User: The target is a C2 domain containing protein from Trichomonas vaginalis.

Target sequence: MSKLQVVVMEARGVPKVDVVGWSDPYVQVKVNDGKVVETKVRKNEKNPVWDKRFQFNATSKDTLHLRLMDKDAISKDDPIGEIVIPLGSFKVGEFQCAWFPVKLYPDVKPDKTPCQIRLLIELLP

Starting antibody Fv, numbered sequentially along each chain: VH: EVQLVESGGGLVQPGGSLRLSCAASGLSVRKNWMSWVRQAPGKGLEWVSVFDVSFGNTNADSVKGRFTISRDNSKNTLYLQMNSLRAEDTAVYYCAREGSFYRLDVWGQGTTVTVSS VL: DIQMTQSPSSLSASVGDRVTITCRASQSIIGLLNWYQQKPGKAPKLLIYAASKLQSGVPSRFSGSGSGTDFTLTISSLQPEDFAIYYCQETNIYTYKSTFGPGTKVDIK

Modelled complex:
């Protein structure tokens, strides 16, 4: 049983969802249809930093899903976008630290800076 | 029931323009990624364009600069504006919803565009 | 852009046969490969997504596998309604551009 480590480090270019101020972003993470885990909410941040490490049981045949969310105090939280990363290109013991583009949902108004999340991903034995 | 209905196809001369429409019901074009895929007579499928707010329209190289995908959320309708049409643009044009994993999980029945003199 | 090929371009098979169709990419892809079925005069229908995940409502005789450059669609026991053309599709997670394979026709023997 292989293990997957994912560090959700930071984002940049997070779109505004509210009329006033920046979004309150957090990231939901799962492998395939498994349990969803989340970062903490960073209030009023265009370029949030989380540095949150997660571990999963996963193999190279699995897919990593991330959803960028905006915390809403009154209503349902708004989804901003998603990243889908198949693990099939990772070798066991290889780590990759990179910026991944967020595919924004179609009702989101983009920022002029592209929305990206910086991830560290490592598939372990 | 989710349905996509394309319209606006027809016969057009090379160099001409045409706008295709895709009327959606049972889903919102405002909240769903939407794509155009075409199929020339007797040929395979060719992806044309996806509506993506992050990068603006994302188009296949074969139509870049000539085709523009757009939407009217109040009419729940997706559009494909086709300019500078060429004979090789002759095809059935399908509208499709793109779900997660870039899967095209809902398709219309297509509208036919014929470009000839 | 990645070039996609499919093998074979056509095949003839009998009901009950195990059928295997291969999709090959010109460069290693990250596994965001989907499979579609198309019958004459009809729009395509999604079968498999993310190389191996079965779309809701699709019979379990369809399965997908593969990684890197080689991907496979398998029909474990061919049924009369499975005679169609099958297409693979890849999508680049960085650019969102897609490419379809040229198709594989499955005919009745």
């Amino acid at each position: 049983m292989s293990k997957l480590q994912v560090v959700v480090m930071e984002a940049r270019g997070v779109p505004k969802v509210d009329v006033v101020g920046w979004s309150d972003p957090y990231v939901q993470v799962k492998v395939n249809d498994g349990k969803v885990v989340e970062t903490k909410v960073r209030k009023n941040e265009k370029n949030p930093v989380w540095d949150k490490r997660f571990q999963f049981n996963a193999t190279s045949k699995d897919t990593l899903h991330l959803r960028l969310m905006d915390k809403d105090a009154i209503s349902k939280d708004d989804p901003i976008g998603e990243i889908v990363i198949p693990l099939g290109s990772f070798k066991v013991g290889e780590f990759q630290c990179a910026w991944f583009p967020v595919k924004l949902y179609p009702d989101v108004k983009p920022d002029k800076t592209p929305c990206q999340i910086r991830l560290l991903i490592e598939l372990l034995p | 029931e989710v349905q996509l209905v394309e319209s606006g196809g027809g016969l057009v001369q090379p160099g001409g323009s045409l706008r295709l429409s895709c009327a959606a019901s049972g889903l919102s074009v405002r909240k769903n990624w939407m794509s155009w895929v075409r199929q020339a007579p007797g040929k395979g499928l060719e992806w044309v364009s996806v509506f993506d707010v992050s990068f603006g329209n994302t188009n296949a190289d074969s139509v870049k600069g000539r085709f523009t995908i757009s939407r009217d959320n109040s009419k729940n309708t997706l559009y494909l504006q086709m300019n500078s049409l060429r004979a090789e643009d002759t095809a059935v044009y399908y509208c499709a919803r793109e779900g997660s994993f870039y899967r095209l999980d809902v398709w219309g029945q297509g509208t036919t565009v014929t470009v000839s003199s | 852009d990645i070039q996609m090929t499919q093998s074979p371009s056509s095949l003839s098979a009998s009901v009950g046969d195990r059928v295997t169709i291969t999709c090959r990419a010109s460069q290693s892809i990250i596994g965001l490969l989907n499979w579609y079925q198309q019958k004459p005069g009809k729009a395509p229908k999604l079968l498999i997504y993310a190389a191996s995940k079965l779309q809701s409502g699709v019979p379990s005789r369809f399965s997908g596998s593969g990684s890197g450059t080689d991907f496979t669609l398998t029909i474990s026991s061919l049924q009369p309604e499975d005679f169609a053309i099958y297409y693979c599709q890849e999508t680049n997670i960085y650019t969102y551009k897609s490419t379809f394979g040229p198709g594989t026709k499955v005919d009745i023997k």

Reply: Every structure and binding effect discussed here is computed rather than measured.

User: Does the heavy S54->N candidate hold on to the target more tightly?

Reply: Seemingly not; its predicted grip loosens, so the starting design remains the reference. In CDR-H2, serine only grazes target V102 and L104. Asparagine hydrogen-bonds to the V102 backbone and rests against L104, so the contacts alone do not explain the decline.

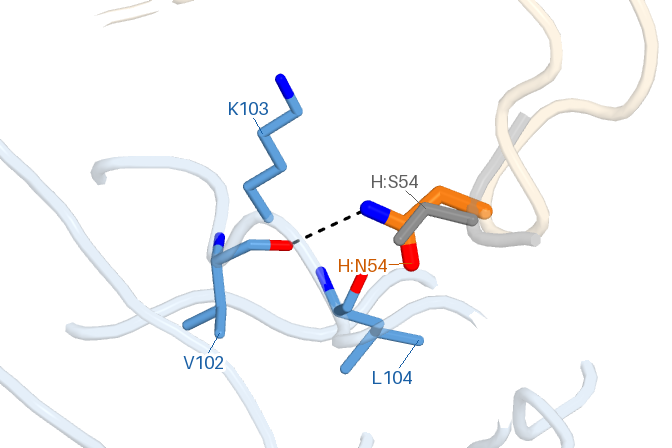
Heavy S54->N beside target V102, K103 and L104, with the old side chain gray, the new one orange and target residues blue. Throughout, dashed lines are the polar contacts of just the one model drawn; only those that persist from model to model count as bonds in the text.

User: Does light L32->F undermine what the reference already does well?

Reply: No, it builds on it in the predictions, and this candidate becomes the reference. The CDR-L1 leucine lies against target P86. Phenylalanine keeps that contact and reaches target T63 and V84, suggesting that a broad ring covers these strands more fully.

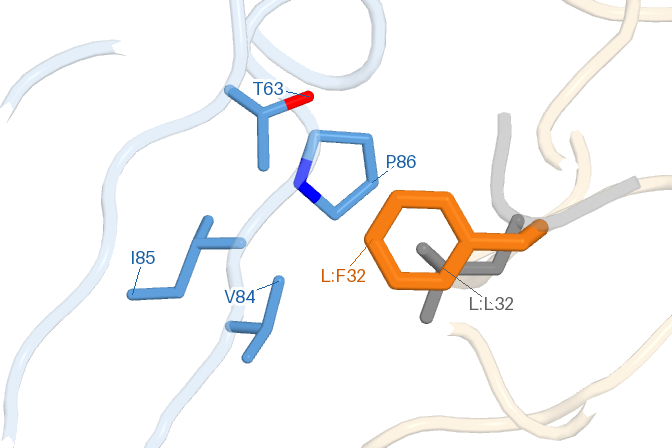
Light L32->F with target T63, V84, I85 and P86.

User: True or false: heavy S54->R would cost the antibody some binding.

Reply: True, predicted binding drops, and serine stays. In the current reference, it hydrogen-bonds to the backbone of target V102 and L104. Arginine leans on L104 but gives up those bonds, and a regained contact between heavy W33 and target L104 does not compensate. Arginine is probably too long to place its polar end against this nearby backbone.

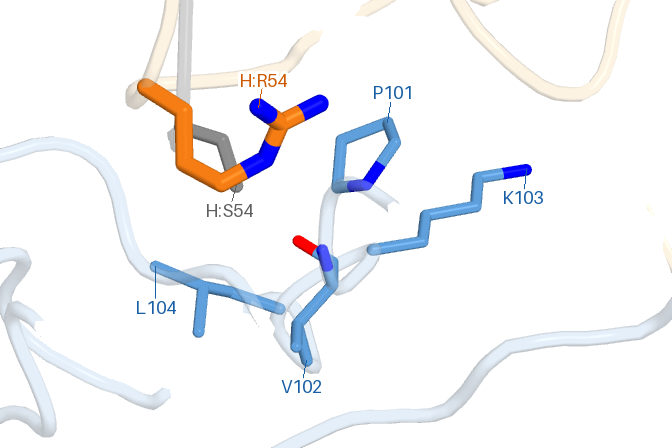
Heavy S54->R alongside target P101 through L104.

User: If we swap in light Y94->F, does the antibody hold the target any differently?

Reply: Yes, it is predicted to hold on better, and the mutation joins the reference. Either ring at this CDR-L3 position sits against target F100 and P101, so no new contact accounts for the gain. Removing the hydroxyl may simply suit these nonpolar neighbors.

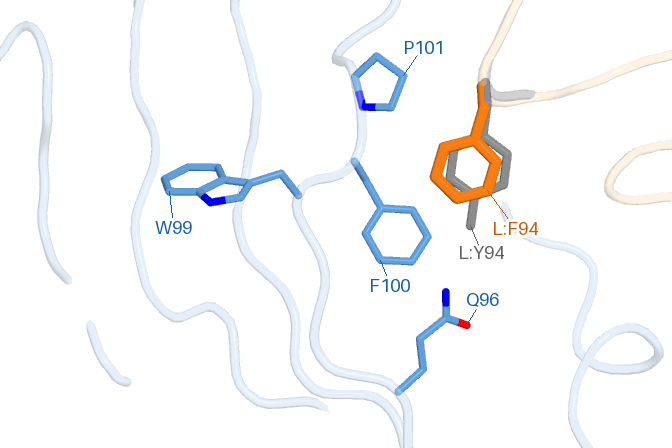
Light Y94->F near target Q96, W99, F100 and P101.

User: Does heavy Y102->P give a tighter hold?

Reply: Seemingly not; the modelled grip loosens sharply, and tyrosine is kept. This CDR-H3 ring lies along target K103, whereas proline finds no lasting contact. Elsewhere, heavy R30 loses its backbone hydrogen bond with target D107, heavy F101 leaves target H65, and light F32 leaves target T63. Proline's constrained backbone may reshape the loop and disturb the wider fit.

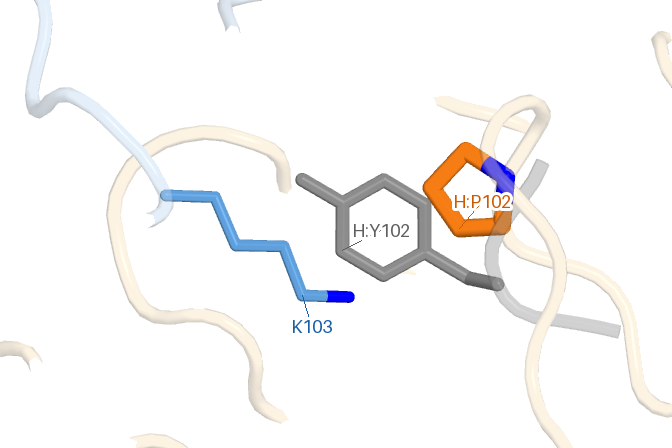
Heavy Y102->P beside target K103.

User: Do light I29->L and light I30->T together undermine the reference?

Reply: No, the candidate keeps pace in predicted binding, though neither mutation is carried forward. Both CDR-L1 isoleucines merely brush target S89. The new leucine does likewise, while the threonine skims target P86 instead. Such marginal contacts may leave little to gain, but the separate effects of these mutations are unknown.

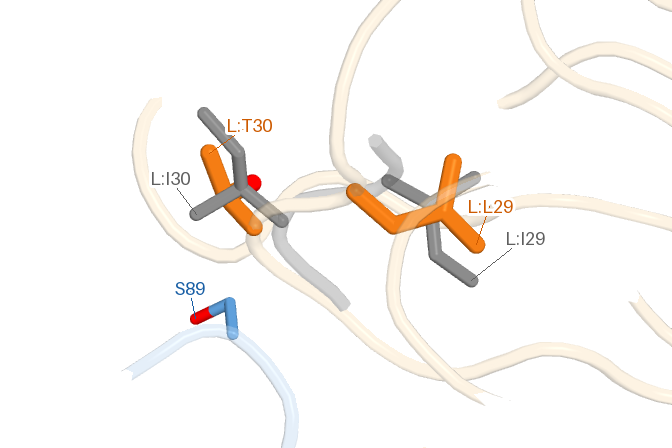
Light I29->L and light I30->T near target S89.

User: True or false: light I30->L alone would cost some binding.

Reply: True, and the predicted loss is large, so isoleucine stays. Both side chains have only a glancing contact with target S89. The differences appear in CDR-L3, where light I93 parts from target F100 and light Y96 loses its hydrogen bond to the target V102 backbone. Isoleucine and the earlier threonine both branch near the backbone, unlike leucine, so that shape may help support the neighboring loop.

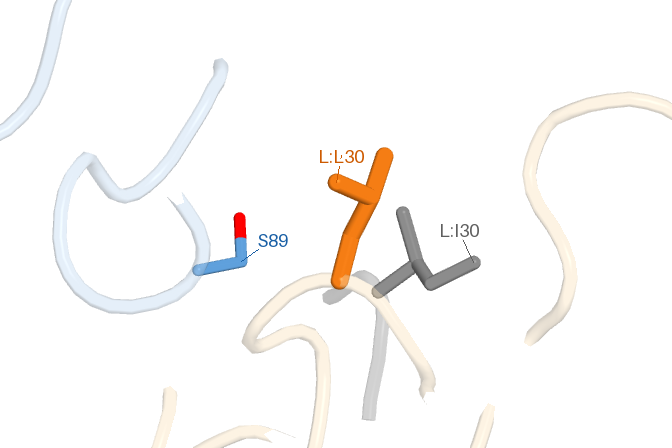
Light I30->L near target S89.

User: With light I93->A swapped in, does the hold change?

Reply: Yes, the predicted hold is far weaker, and the reference stands. This CDR-L3 isoleucine nestles against target I85, P86 and F100, while alanine scarcely reaches target V84 and P101. Heavy F101 also loses contact with target T63, and light Y96 loses its bond to the target V102 backbone. Alanine is probably too small to fill this hydrophobic patch.

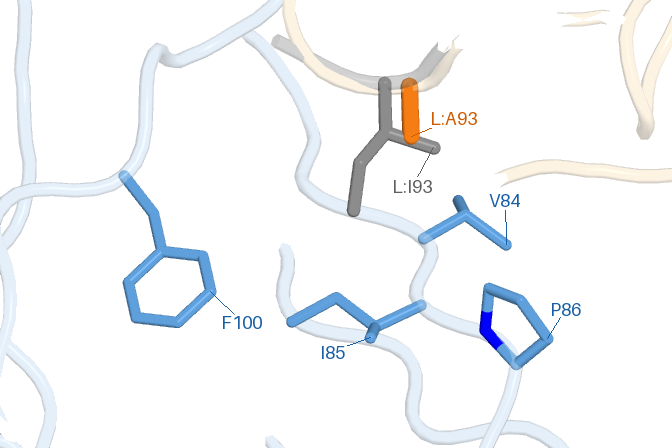
Light I93->A among target V84, I85, P86 and F100.

User: Does the light Y96->I candidate grip more tightly?

Reply: Apparently not; its computed grip slackens, so it is set aside. The CDR-L3 tyrosine hydrogen-bonds to the backbone of target V102 and K103 and presses against K103. Isoleucine makes no persistent contact, perhaps because it lacks the ring's reach.

The surroundings shift without making up the loss. Heavy D52 gains a salt bridge to target K103, light I30 meets target P86, and light F32 replaces light I93 against target I85.

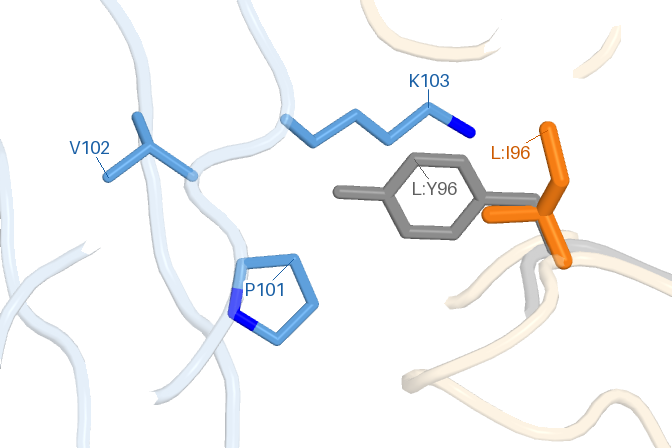
Light Y96->I with target P101, V102 and K103.

User: Does heavy V53->I undermine what the reference does well?

Reply: Yes, it undermines predicted binding, and valine remains. In CDR-H2, valine touches target L104, P106 and P110. Isoleucine keeps L104 and P110 but loses P106, so its extra branched bulk may fit this target loop less comfortably.

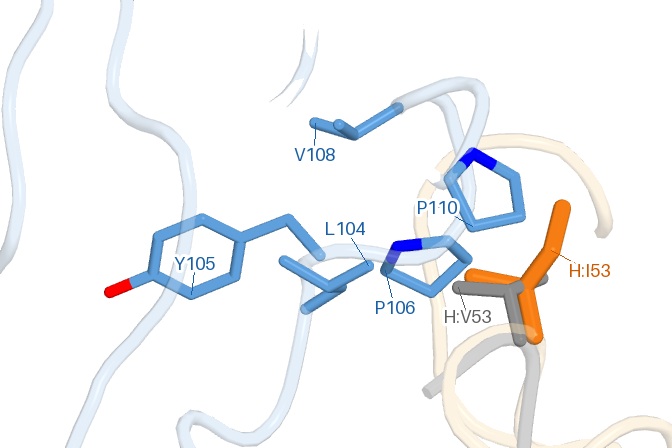
Heavy V53->I beside target L104, Y105, P106, V108 and P110.

User: True or false: heavy S54->T together with light Y96->F would cost binding.

Reply: False; the candidate is predicted to gain binding, and both mutations enter the reference. Threonine preserves serine's hydrogen bonds to the backbone of target V102 and L104, along with its contact against L104. Phenylalanine gives up tyrosine's bonds to the target V102 and K103 backbone, but stays against K103 and adds target P101. The ring may therefore matter more than its hydroxyl, although neither mutation can be credited alone.

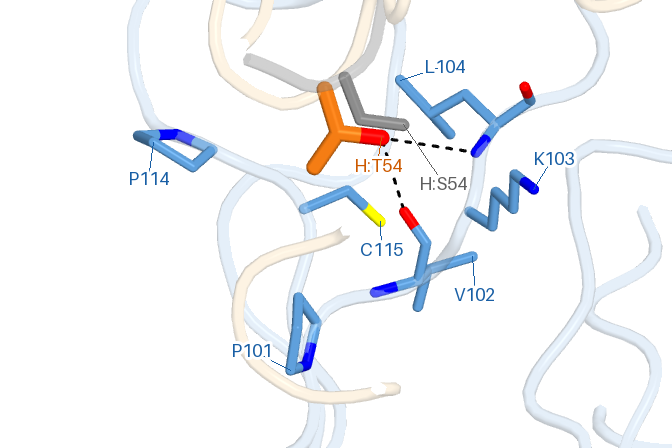
Heavy S54->T with target P101 through L104, P114 and C115.

User: If we introduce heavy V53->K, is the hold any different?

Reply: Not really; it is predicted to be much as before, so valine stays. Lysine retains valine's contacts with target L104 and P110, adds P106, and hydrogen-bonds to the backbone of P106 and V108. Meanwhile, heavy T54 no longer nestles against target L104. That loss, or the cost of confining a flexible, charged side chain, may offset the additions.

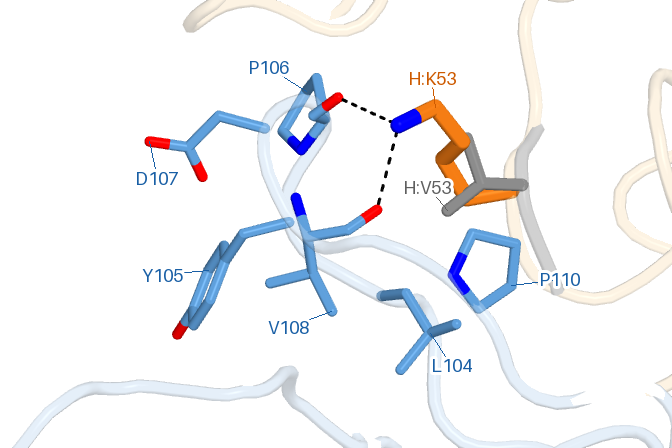
Heavy V53->K alongside target L104 through V108 and P110.

User: Does the reversal light F32->L tighten the grip?

Reply: Seemingly not; the expected grip stays similar, and the reference keeps phenylalanine. Leucine retains target V84 and P86 but loses T63, while light I30 picks up target P86. The ring's earlier advantage thus appears to depend on the surrounding residues.

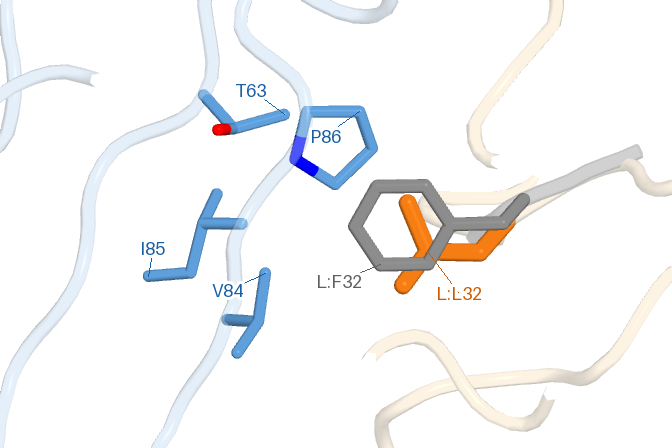
Light F32->L with target T63, V84, I85 and P86.

User: Does pairing light F32->L with light F94->W undermine the reference?

Reply: Yes, predicted binding falls steeply, and neither is adopted. Leucine again loses target T63. Tryptophan keeps the contacts with target F100 and P101 and extends to A98. Across the interface, however, packing is lost between heavy T54 and target L104, heavy F55 and target P114, and heavy F101 and target H65. Since leucine alone made little difference, the larger tryptophan probably shifts the fit, by itself or in combination with it.

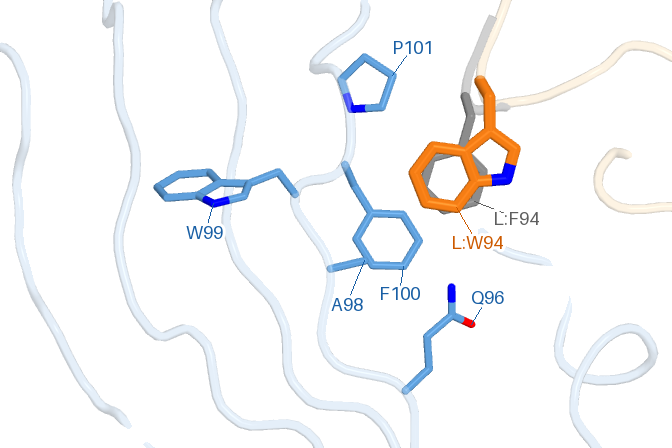
Light F94->W near target Q96, A98, W99, F100 and P101.

User: Which candidate is best overall?

Reply: The one carrying heavy S54->T with light L32->F, Y94->F and Y96->F. It is predicted to bind far better than the starting design, and its interface is modelled with confidence.

Its sequence: VH: EVQLVESGGGLVQPGGSLRLSCAASGLSVRKNWMSWVRQAPGKGLEWVSVFDVTFGNTNADSVKGRFTISRDNSKNTLYLQMNSLRAEDTAVYYCAREGSFYRLDVWGQGTTVTVSS VL: DIQMTQSPSSLSASVGDRVTITCRASQSIIGFLNWYQQKPGKAPKLLIYAASKLQSGVPSRFSGSGSGTDFTLTISSLQPEDFAIYYCQETNIFTFKSTFGPGTKVDIK

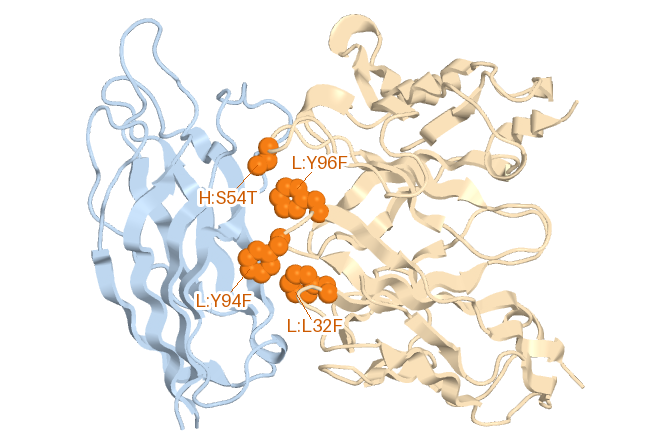
The whole final complex, with the target pale blue, the antibody pale orange and side chains that differ from the start as orange spheres.

User: What does this target want from a binder?

Reply: The predictions favor nonpolar coverage of its strands. That means light I93 against target I85 and F100, light F94 against target F100 and P101, and phenylalanine or, in the final setting, leucine at light 32 over target V84 and P86.

Along the adjoining target loop, they favor a small hydroxyl side chain at heavy 54, bonding to the target V102 and L104 backbone, and aromatic rings at light 96 and heavy 102 beside target K103. Valine or lysine suits heavy 53. Among the unvaried positions, heavy E98 and R30 form salt bridges with target K103 and D107 respectively, heavy W33 spans target K103 through P106, and heavy F101 covers target H65 and V84.

They disfavor asparagine or arginine at heavy 54, proline at heavy 102, alanine at light 93, isoleucine at light 96, and tryptophan at light 94, at least alongside light L32. Even conservative mutations such as light I30->L and heavy V53->I reduce predicted binding, so hydrophobic side chains appear to need a matching shape too.